Interviewer: The target is an ECF-subfamily RNA polymerase sigma-70 factor from Micromonospora, possibly just one domain: MVERPGGSTRPTDHRAAPTVPPPRRRDVLSPETVAAFSDFYRKEVGRLVAFLVWQGASVADAADVAQETMRRALEQWNTIRSPGPWTRRVASREYARRMAYLVELPADDLADRTPLLRASASEIAAWEARQEELRLLGHLPSRQRQVMAWTLEGYQPAEIAEQLRMTPEAVRSSLLKARRTLAALLREEPDRR

The starting design is a 92-residue minibinder: MAKKTLKEIKEAKKKLKKEKDSVTKEFDKKIKEVEKKLDKLGDDDGEERDELEYILQKLYAQRGRSRFKFLIKLFLLEEEEDEAEEEIKKKK

Predicted complex (target, then binder):
Amino acid sequence: MVERPGGSTRPTDHRAAPTVPPPRRRDVLSPETVAAFSDFYRKEVGRLVAFLVWQGASVADAADVAQETMRRALEQWNTIRSPGPWTRRVASREYARRMAYLVELPADDLADRTPLLRASASEIAAWEARQEELRLLGHLPSRQRQVMAWTLEGYQPAEIAEQLRMTPEAVRSSLLKARRTLAALLREEPDRR
Amino acid sequence: MAKKTLKEIKEAKKKLKKEKDSVTKEFDKKIKEVEKKLDKLGDDDGEERDELEYILQKLYAQRGRSRFKFLIKLFLLEEEEDEAEEEIKKKK
């Protein structure tokens, strides 16, 4: 059983931290590294899950990919210059790999009804608002959803182009197409509810 | 109907950006308050930690939805701007 970072064992009741196995990799697990990664993880894991959900992942798949991505980030922490873009790039590639491999995925409605949805009425309302956002994004092809997800995280077209290995012109074209699709959709969908 | 002028559209975009920045700042302030409380908790405070982490994830979700709404409003204004620019070109 492993546990170093990630708090799988959180026993402040146990006597001392020295119960952690003596590591041969002293420079990997310095107190400063652990503190910096923990702060990054807390701020970023939920955003990474949402980022993948906007690209079409179920909540369960997004959580799983996000956790694996964060574990890899910790292992390489001292070599990663920009952890935010790095984790998004790694997570997107892992999700794309899963999509290419598993064409027979379970229905997404089961994932949306997991125990996580037993939350308060306020969480149920937040979930329903997310369904409308996902419905709108569902009208976009995969590449346009991808560019939208990066844009929603605050990246500029040139930065997105670097991360996705596209030209900046291709990124701007994808955004323009997404804009045209969503604007047309919203003009044709008067309030039907 | 009464179409916005190009100047009015550009003013609306500027107002939208200002509103977006203000709303984002409010979310970031609340997030920082929750993170500060989390930093003060020890490992013994598991139930309180779970509660605060739930609130934190809710705030991130609400901030993300706000960003989506602002992007959509910006997209609609950009469509209007393109239409207004095309009409100016046709008068030449």

Where do they meet?

Designer: Mostly along the binder's second helix. Its Phe68, Leu71, Ile72, Phe75 and Leu76 cover a nonpolar target surface including Leu137, Met148, Leu152, Leu182 and Ala183. Further along, its acidic residues meet the target's Arg179, Arg180 and Arg187, while the helix's earlier turns pass the target's Arg42, Lys43 and Arg47. All structures and binding effects here come from a prediction model, so they are presumably reasonable guesses, not measurements.

Interviewer: True or false: Y54H, E78D and D82A together strengthen predicted binding.

Designer: False; predicted binding gets weaker. The binder's Tyr54 originally rests on the target's Glu123, while Glu78 and Asp82 form salt bridges with Arg179, and Asp82 also with Arg180. Shortening one acid and removing another may undo that pairing, but the mutant has no reliable pose to check.

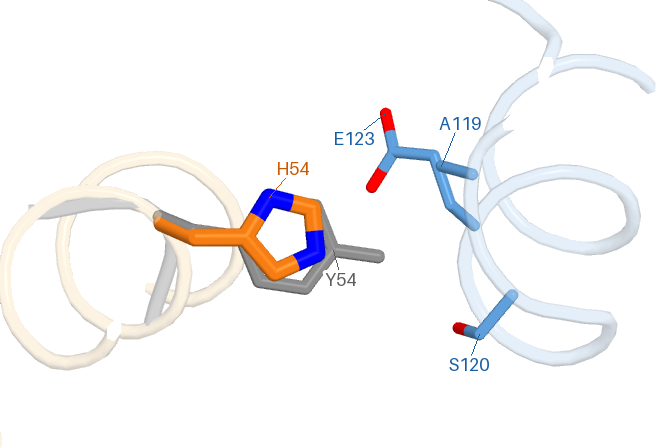
Y54H overlaid on the earlier pose near Ala119, Ser120 and Glu123, with the old side chain gray, the new one orange and target residues blue. Throughout, dashed lines are the polar contacts of just the one model drawn; a bond that most other predictions lack is treated as absent in the text.

Interviewer: Claim: the Q57R, Y60K, F75M mutant is a better predicted binder than the working design. Agree or disagree?

Designer: Disagree; it comes out far worse, with no dependable placement. Gln57 and Tyr60 lie by the target's Arg42, Lys43 and Arg47, where added positive charge could be repelled. Phe75 also gives up the ring that covers the target's Met148, Arg179 and Leu182. Either could matter.

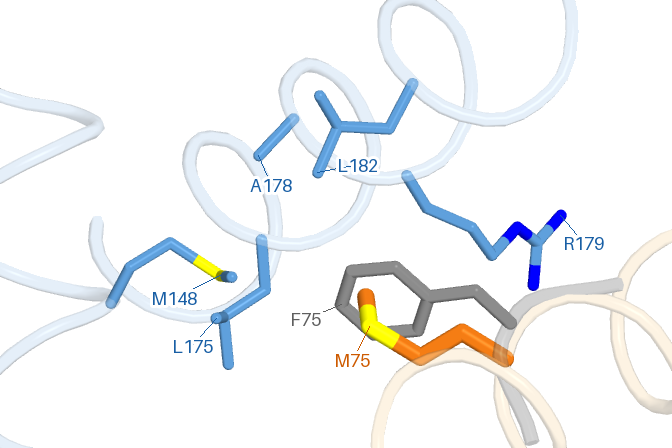
F75M overlaid on the earlier pose, beside target Met148, Arg179 and Leu182.

Interviewer: Would D44Q, Y54L and F75Q hurt the binder's modelled grip?

Designer: Yes, the model weakens it greatly and cannot settle on a pose. Asp44 is a loop residue without a regular partner, and Tyr54 touches the target's Glu123. I suspect polar glutamine suits the greasy site of Phe75 poorly, though that mutation isn't isolated.

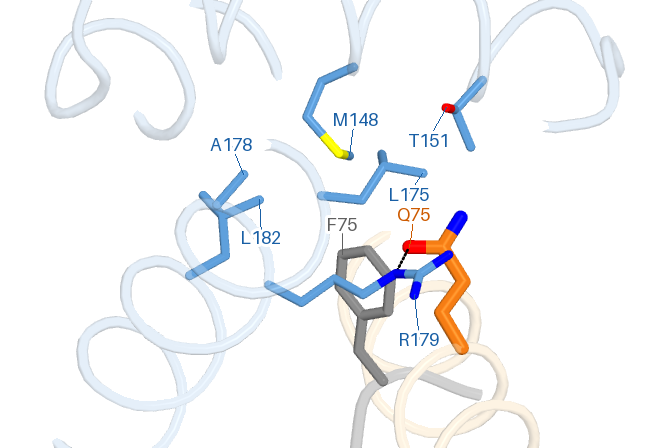
F75Q among target Met148, Arg179 and Leu182.

Interviewer: Would E35Y, K58T and L71M tighten or loosen the predicted grip?

Designer: Neither, likely. Tyr35 gains packing on the target's Arg42, and flexible Met71 keeps Met148 and Leu152 while reaching Thr151. However, Thr58 lacks the lysine's hydrogen bond to the target's Ser122, and some packing elsewhere disappears. Gains and losses may cancel, and the working design stays.

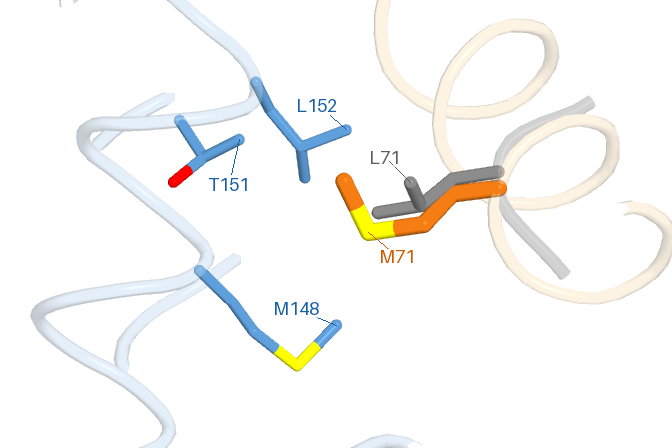
L71M beside target Met148, Thr151 and Leu152.

Interviewer: True or false: R65S strengthens binding in the model.

Designer: True, predicted binding improves. Arg65 lies across the target's Ala129 and Glu133 and hydrogen-bonds to the backbone of Ala126. Serine trades all that for a hydrogen bond to Glu133. Perhaps a compact donor fits more easily than a long, flexible one. R65S joins the working design.

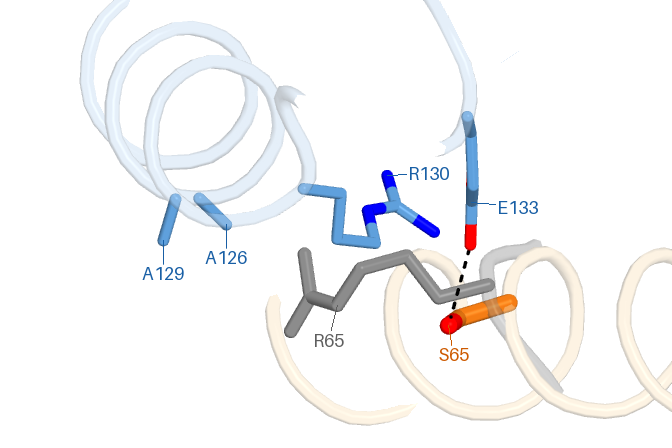
R65S with target Ala126, Ala129, Arg130 and Glu133.

Interviewer: Claim: adding E78D alone makes a better predicted binder. Agree?

Designer: Disagree; the prediction is about equal, so Glu78 stays. The shorter aspartate loses both packing and salt bridge with the target's Arg179. The pose shifts, costing Ser65 its hydrogen bond but pairing the binder's Arg67 with the target's Glu153, which may compensate.

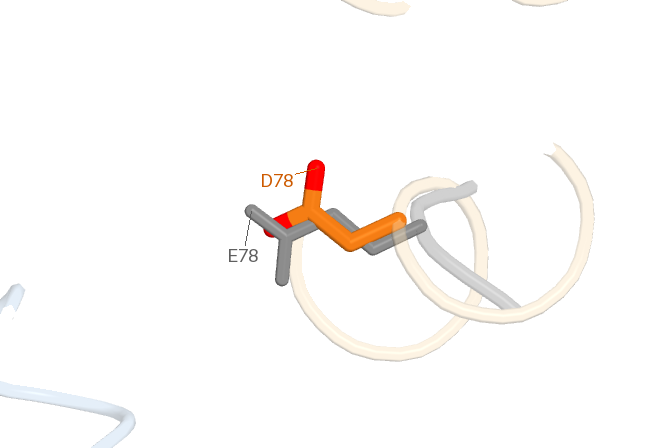
E78D with the old binder overlaid on the new pose and no target residue near enough to draw.

Interviewer: Would F68Y hurt the predicted grip?

Designer: Yes, modelled binding weakens. Phe68 sits against the target's Glu133, Leu136, Leu137 and Leu152. Tyrosine adds contact with Trp54 and a hydrogen bond to the Glu133 backbone, but loses Leu136, and the binder's Ile72 leaves Leu182. Accommodating a hydroxyl in this largely nonpolar spot probably disturbs the packing.

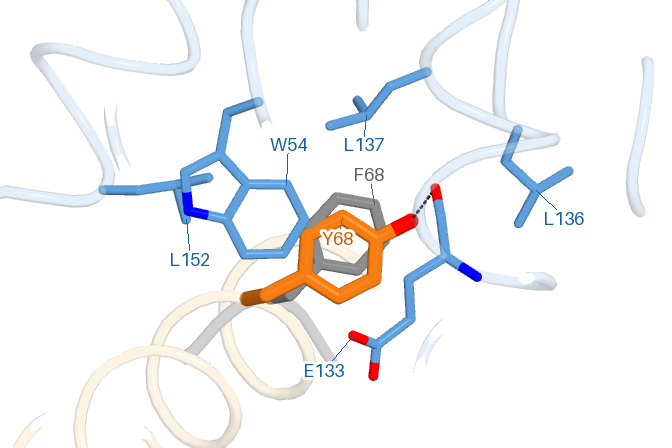
F68Y among target Trp54, Glu133, Leu136, Leu137 and Leu152.

Interviewer: Would Q57M, L76G and E79N tighten or loosen the modelled grip?

Designer: Loosen it sharply, with no trustworthy pose predicted. Gln57 only grazes the target, but Leu76 covers its Ala183 and Leu186, and Glu79 pairs with its Arg179. Glycine removes a side chain and tends to destabilize helices, while asparagine removes a charge, so both are plausible causes.

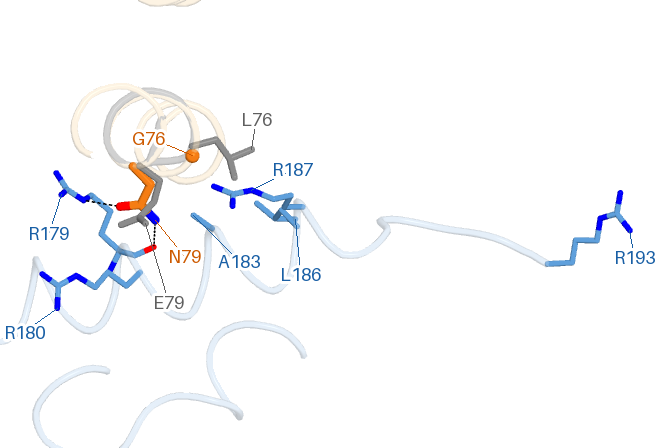
E79N and L76G near target Arg179, Arg180, Ala183 and Leu186.

Interviewer: True or false: Q57E, L76Y and D82E strengthen predicted binding.

Designer: False; it is predicted to be much weaker. Glu57 finds no lasting partner, and Glu82 actually extends the aspartate's pairing with the target's Arg179 to Arg180. Tyr76 keeps Leu186 but loses Ala183. Its ring may fit poorly, though these contacts hardly explain so large a drop.

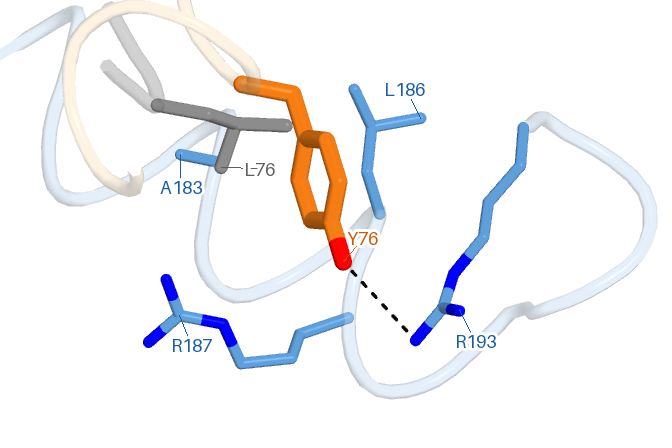
L76Y near target Ala183, Leu186 and Arg187.

Interviewer: Claim: the D50E, Y60H, I72L mutant beats the working design in the model. Agree?

Designer: Agree, it is predicted to bind better, and all three mutations carry forward. Leu72 keeps the isoleucine's contact with the target's Leu182 and adds Leu186. His60 rests on the target's Gly46 where tyrosine touched Lys43, and position 50 stays out of contact. Fuller nonpolar packing is an appealing explanation, but the credit can't be divided.

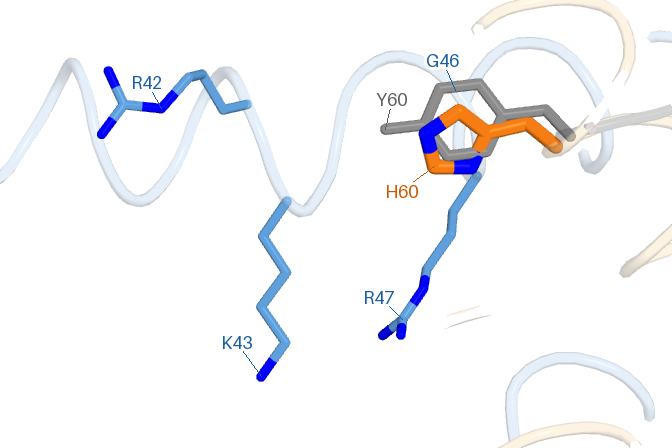
Y60H near target Lys43, Gly46 and Arg47, with the old binder overlaid on the new pose.

Interviewer: Would F75V, L76H and E80R hurt the modelled grip?

Designer: Yes, predicted binding falls a long way, and the placement becomes uncertain. Valine is much smaller than the ring covering the target's Met148 and Leu182, and histidine is more polar than the leucine on Ala183 and Leu186. Arg80 also puts positive charge where glutamate skims the target's Arg187. Each could contribute.

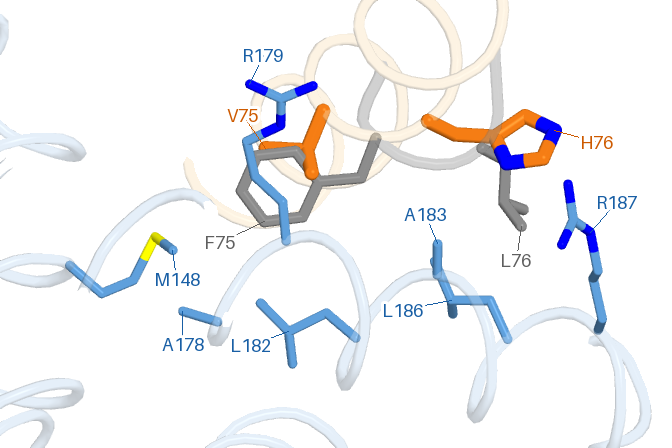
F75V and L76H beside target Met148, Leu182, Ala183 and Leu186.

Interviewer: Would H60V, F68Y and E79L tighten or loosen the predicted grip?

Designer: Loosen it greatly, and the modelled pose changes. Tyr68 leaves the target's Glu133 and Leu137 for a patch around Phe51 and Trp54, hydrogen-bonding to Glu153 and the Ala149 backbone. Val60 merely brushes Gly46, and Leu79 touches Arg179 but cannot form the glutamate's salt bridges. Fresh contacts apparently don't repay the lost arrangement.

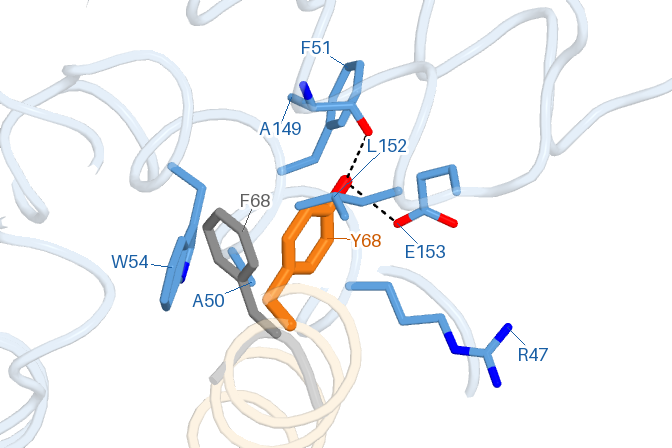
F68Y near target Phe51, Trp54, Ala149 and Glu153, with the old binder overlaid on the new pose.

Interviewer: True or false: Y54F, H60W and S65H strengthen modelled binding.

Designer: False; the prediction is essentially unchanged, so none is kept. The binder's position 54 loses only a glancing contact with Glu123. Trp60 lies on the target's Arg47 instead of Gly46, and His65 preserves the hydrogen bond to Glu133 while touching Ala129. Both positions seem to have some latitude.

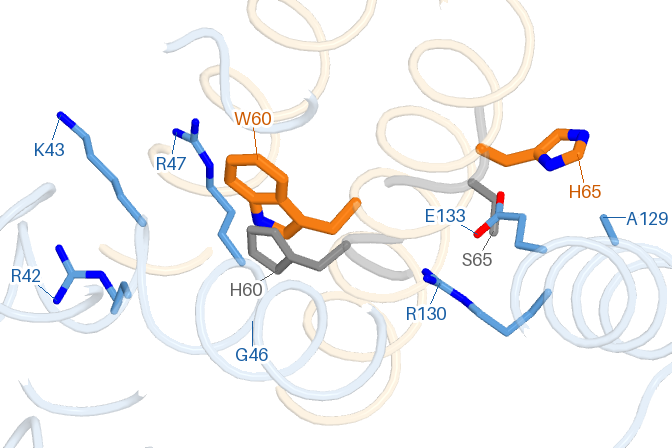
H60W and S65H with target Gly46, Arg47, Ala129 and Glu133.

Interviewer: Claim: D28G, F75Y and E79S make a better predicted binder. Agree?

Designer: Disagree; it comes out worse. Position 28 is out of contact either way. Tyr75 trades the target's Leu182 for Thr151, and Ser79 loses the salt bridges to Arg179 and Arg180. The pose shifts too, breaking the hydrogen bond from Ser65. New polar contacts elsewhere seem insufficient to compensate.

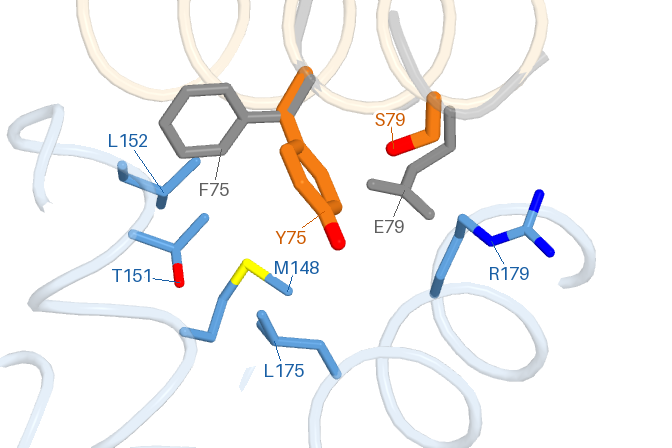
F75Y and E79S near target Met148, Thr151 and Arg179, with the old binder overlaid on the new pose.

Interviewer: Would D39S hurt the predicted grip?

Designer: No, modelled binding holds steady. Asp39, on the binder's first helix, forms a salt bridge with the target's Arg42, and serine has no consistent contact. That peripheral pair probably contributes little, as exposed salt bridges often do. The working design keeps aspartate.

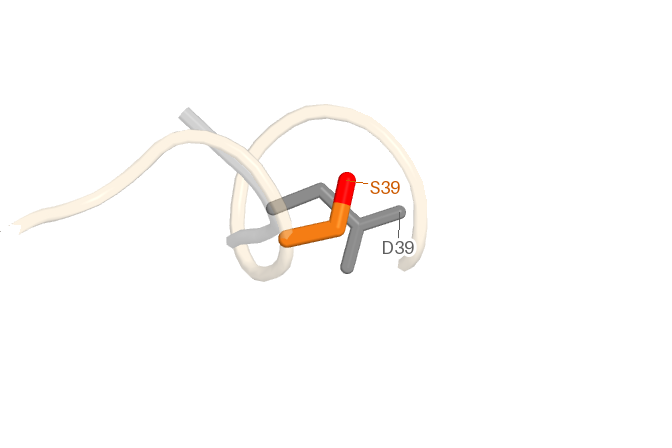
D39S with the old binder overlaid on the new pose and no target residue near enough to draw.

Interviewer: Would Q57N, A61D and G64T tighten or loosen the modelled grip?

Designer: Tighten it, the model says, and all three enter the working design. Ala61 and Gly64 only skim the target. Now Asp61 forms a salt bridge with its Arg130, and Thr64 nestles against its Trp54 and Leu152, though the binder's Leu71 loses Leu152. Asn57 just grazes Gly46. Filling a gap and matching a charge could both help.

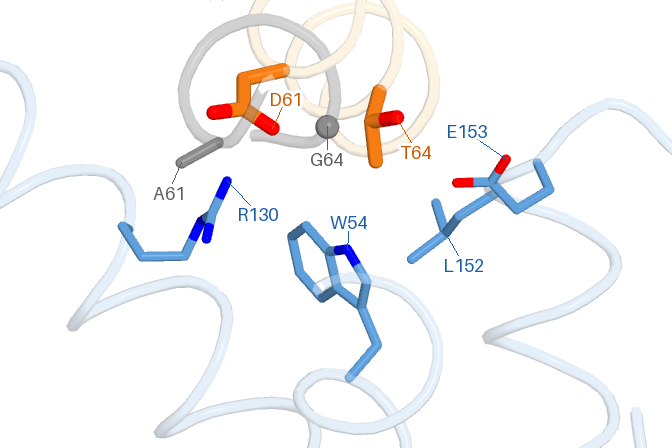
G64T and A61D with target Trp54, Arg130 and Leu152.

Interviewer: True or false: E79K strengthens predicted binding.

Designer: False; predicted binding gets weaker. Lysine still touches the target's Ala183, but loses the salt bridge to Arg179 and brings its positive charge close to Arg187. This lone mutation is the clearest sign that the arginine cluster prefers an acid here.

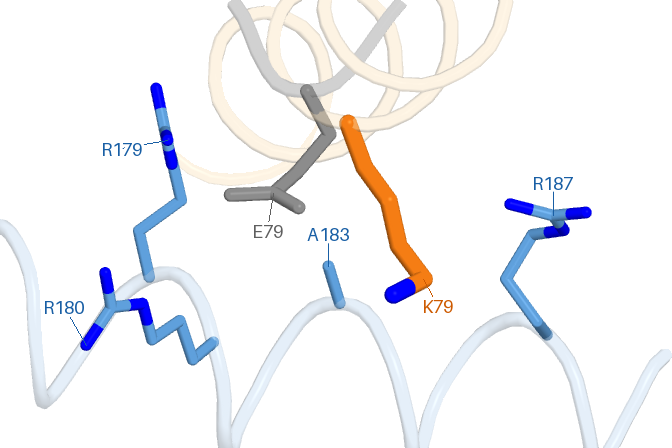
E79K among target Arg179, Arg180, Ala183 and Arg187.

Interviewer: Claim: the N57F, E78T, E80D mutant is a better predicted binder. Agree?

Designer: Disagree; the model has it about equal, so it isn't adopted. Phe57 settles on the target's Gly46 and Arg47, and Asp80 pairs with Arg187. Thr78 still touches Arg179 but loses the salt bridge. These changes may offset one another, or simply matter little.

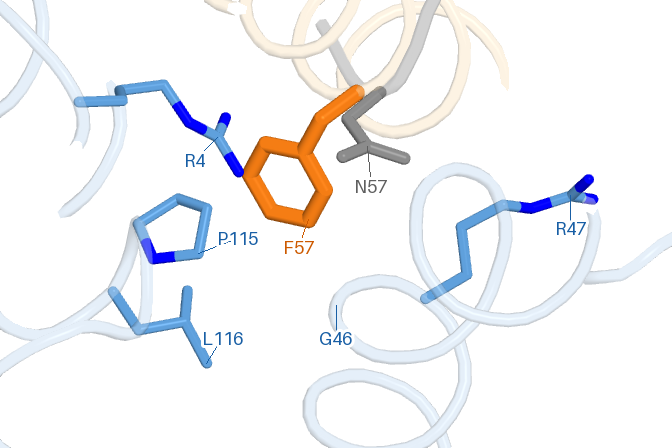
N57F near target Gly46, Arg47, Pro115 and Leu116.

Interviewer: Which design is best overall?

Designer: The one carrying D50E, Q57N, Y60H, A61D, G64T, R65S and I72L. It is predicted to bind far better than the start, with a confidently modelled interface.

Its sequence is: MAKKTLKEIKEAKKKLKKEKDSVTKEFDKKIKEVEKKLDKLGDDDGEEREELEYILNKLHDQRTSSRFKFLLKLFLLEEEEDEAEEEIKKKK

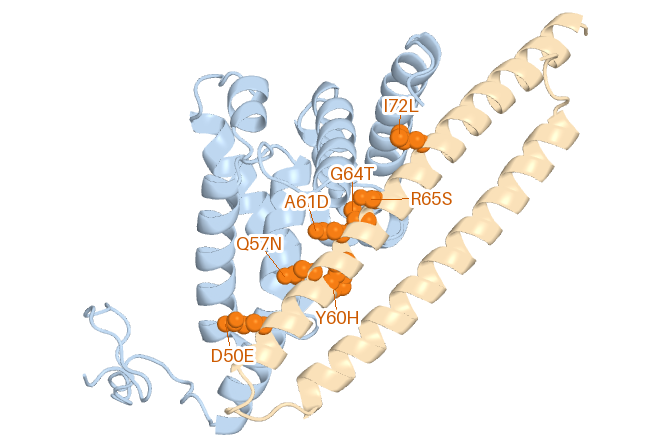
The final complex, with the target pale blue, the binder pale orange and side chains that differ from the start as orange spheres.

Interviewer: So what does this target want from a binder?

Designer: The predictions favor a helix with a nonpolar stripe: Phe68 against the target's Trp54, Leu137 and Leu152, Phe75 against Met148 and Leu182, and leucines at 72 and 76 against Leu186 and its neighbors. They disfavor a hydroxyl on the ring at 68. Every mutant altering 75 or 76 is also predicted to bind worse, though always with other mutations present.

Beside that stripe, they favor a compact hydrogen-bond donor at 65 for the target's Glu133 and, as a package, Thr64 against Trp54 with Asp61 facing Arg130. Position 60 appears to accept several aromatic rings.

At the target's arginine cluster, they favor glutamate at binder position 79 and argue against lysine there, while the salt bridges from binder positions 39 and 78 look more dispensable. Avoid trading the nonpolar fit or the acid at 79 for extra contacts elsewhere.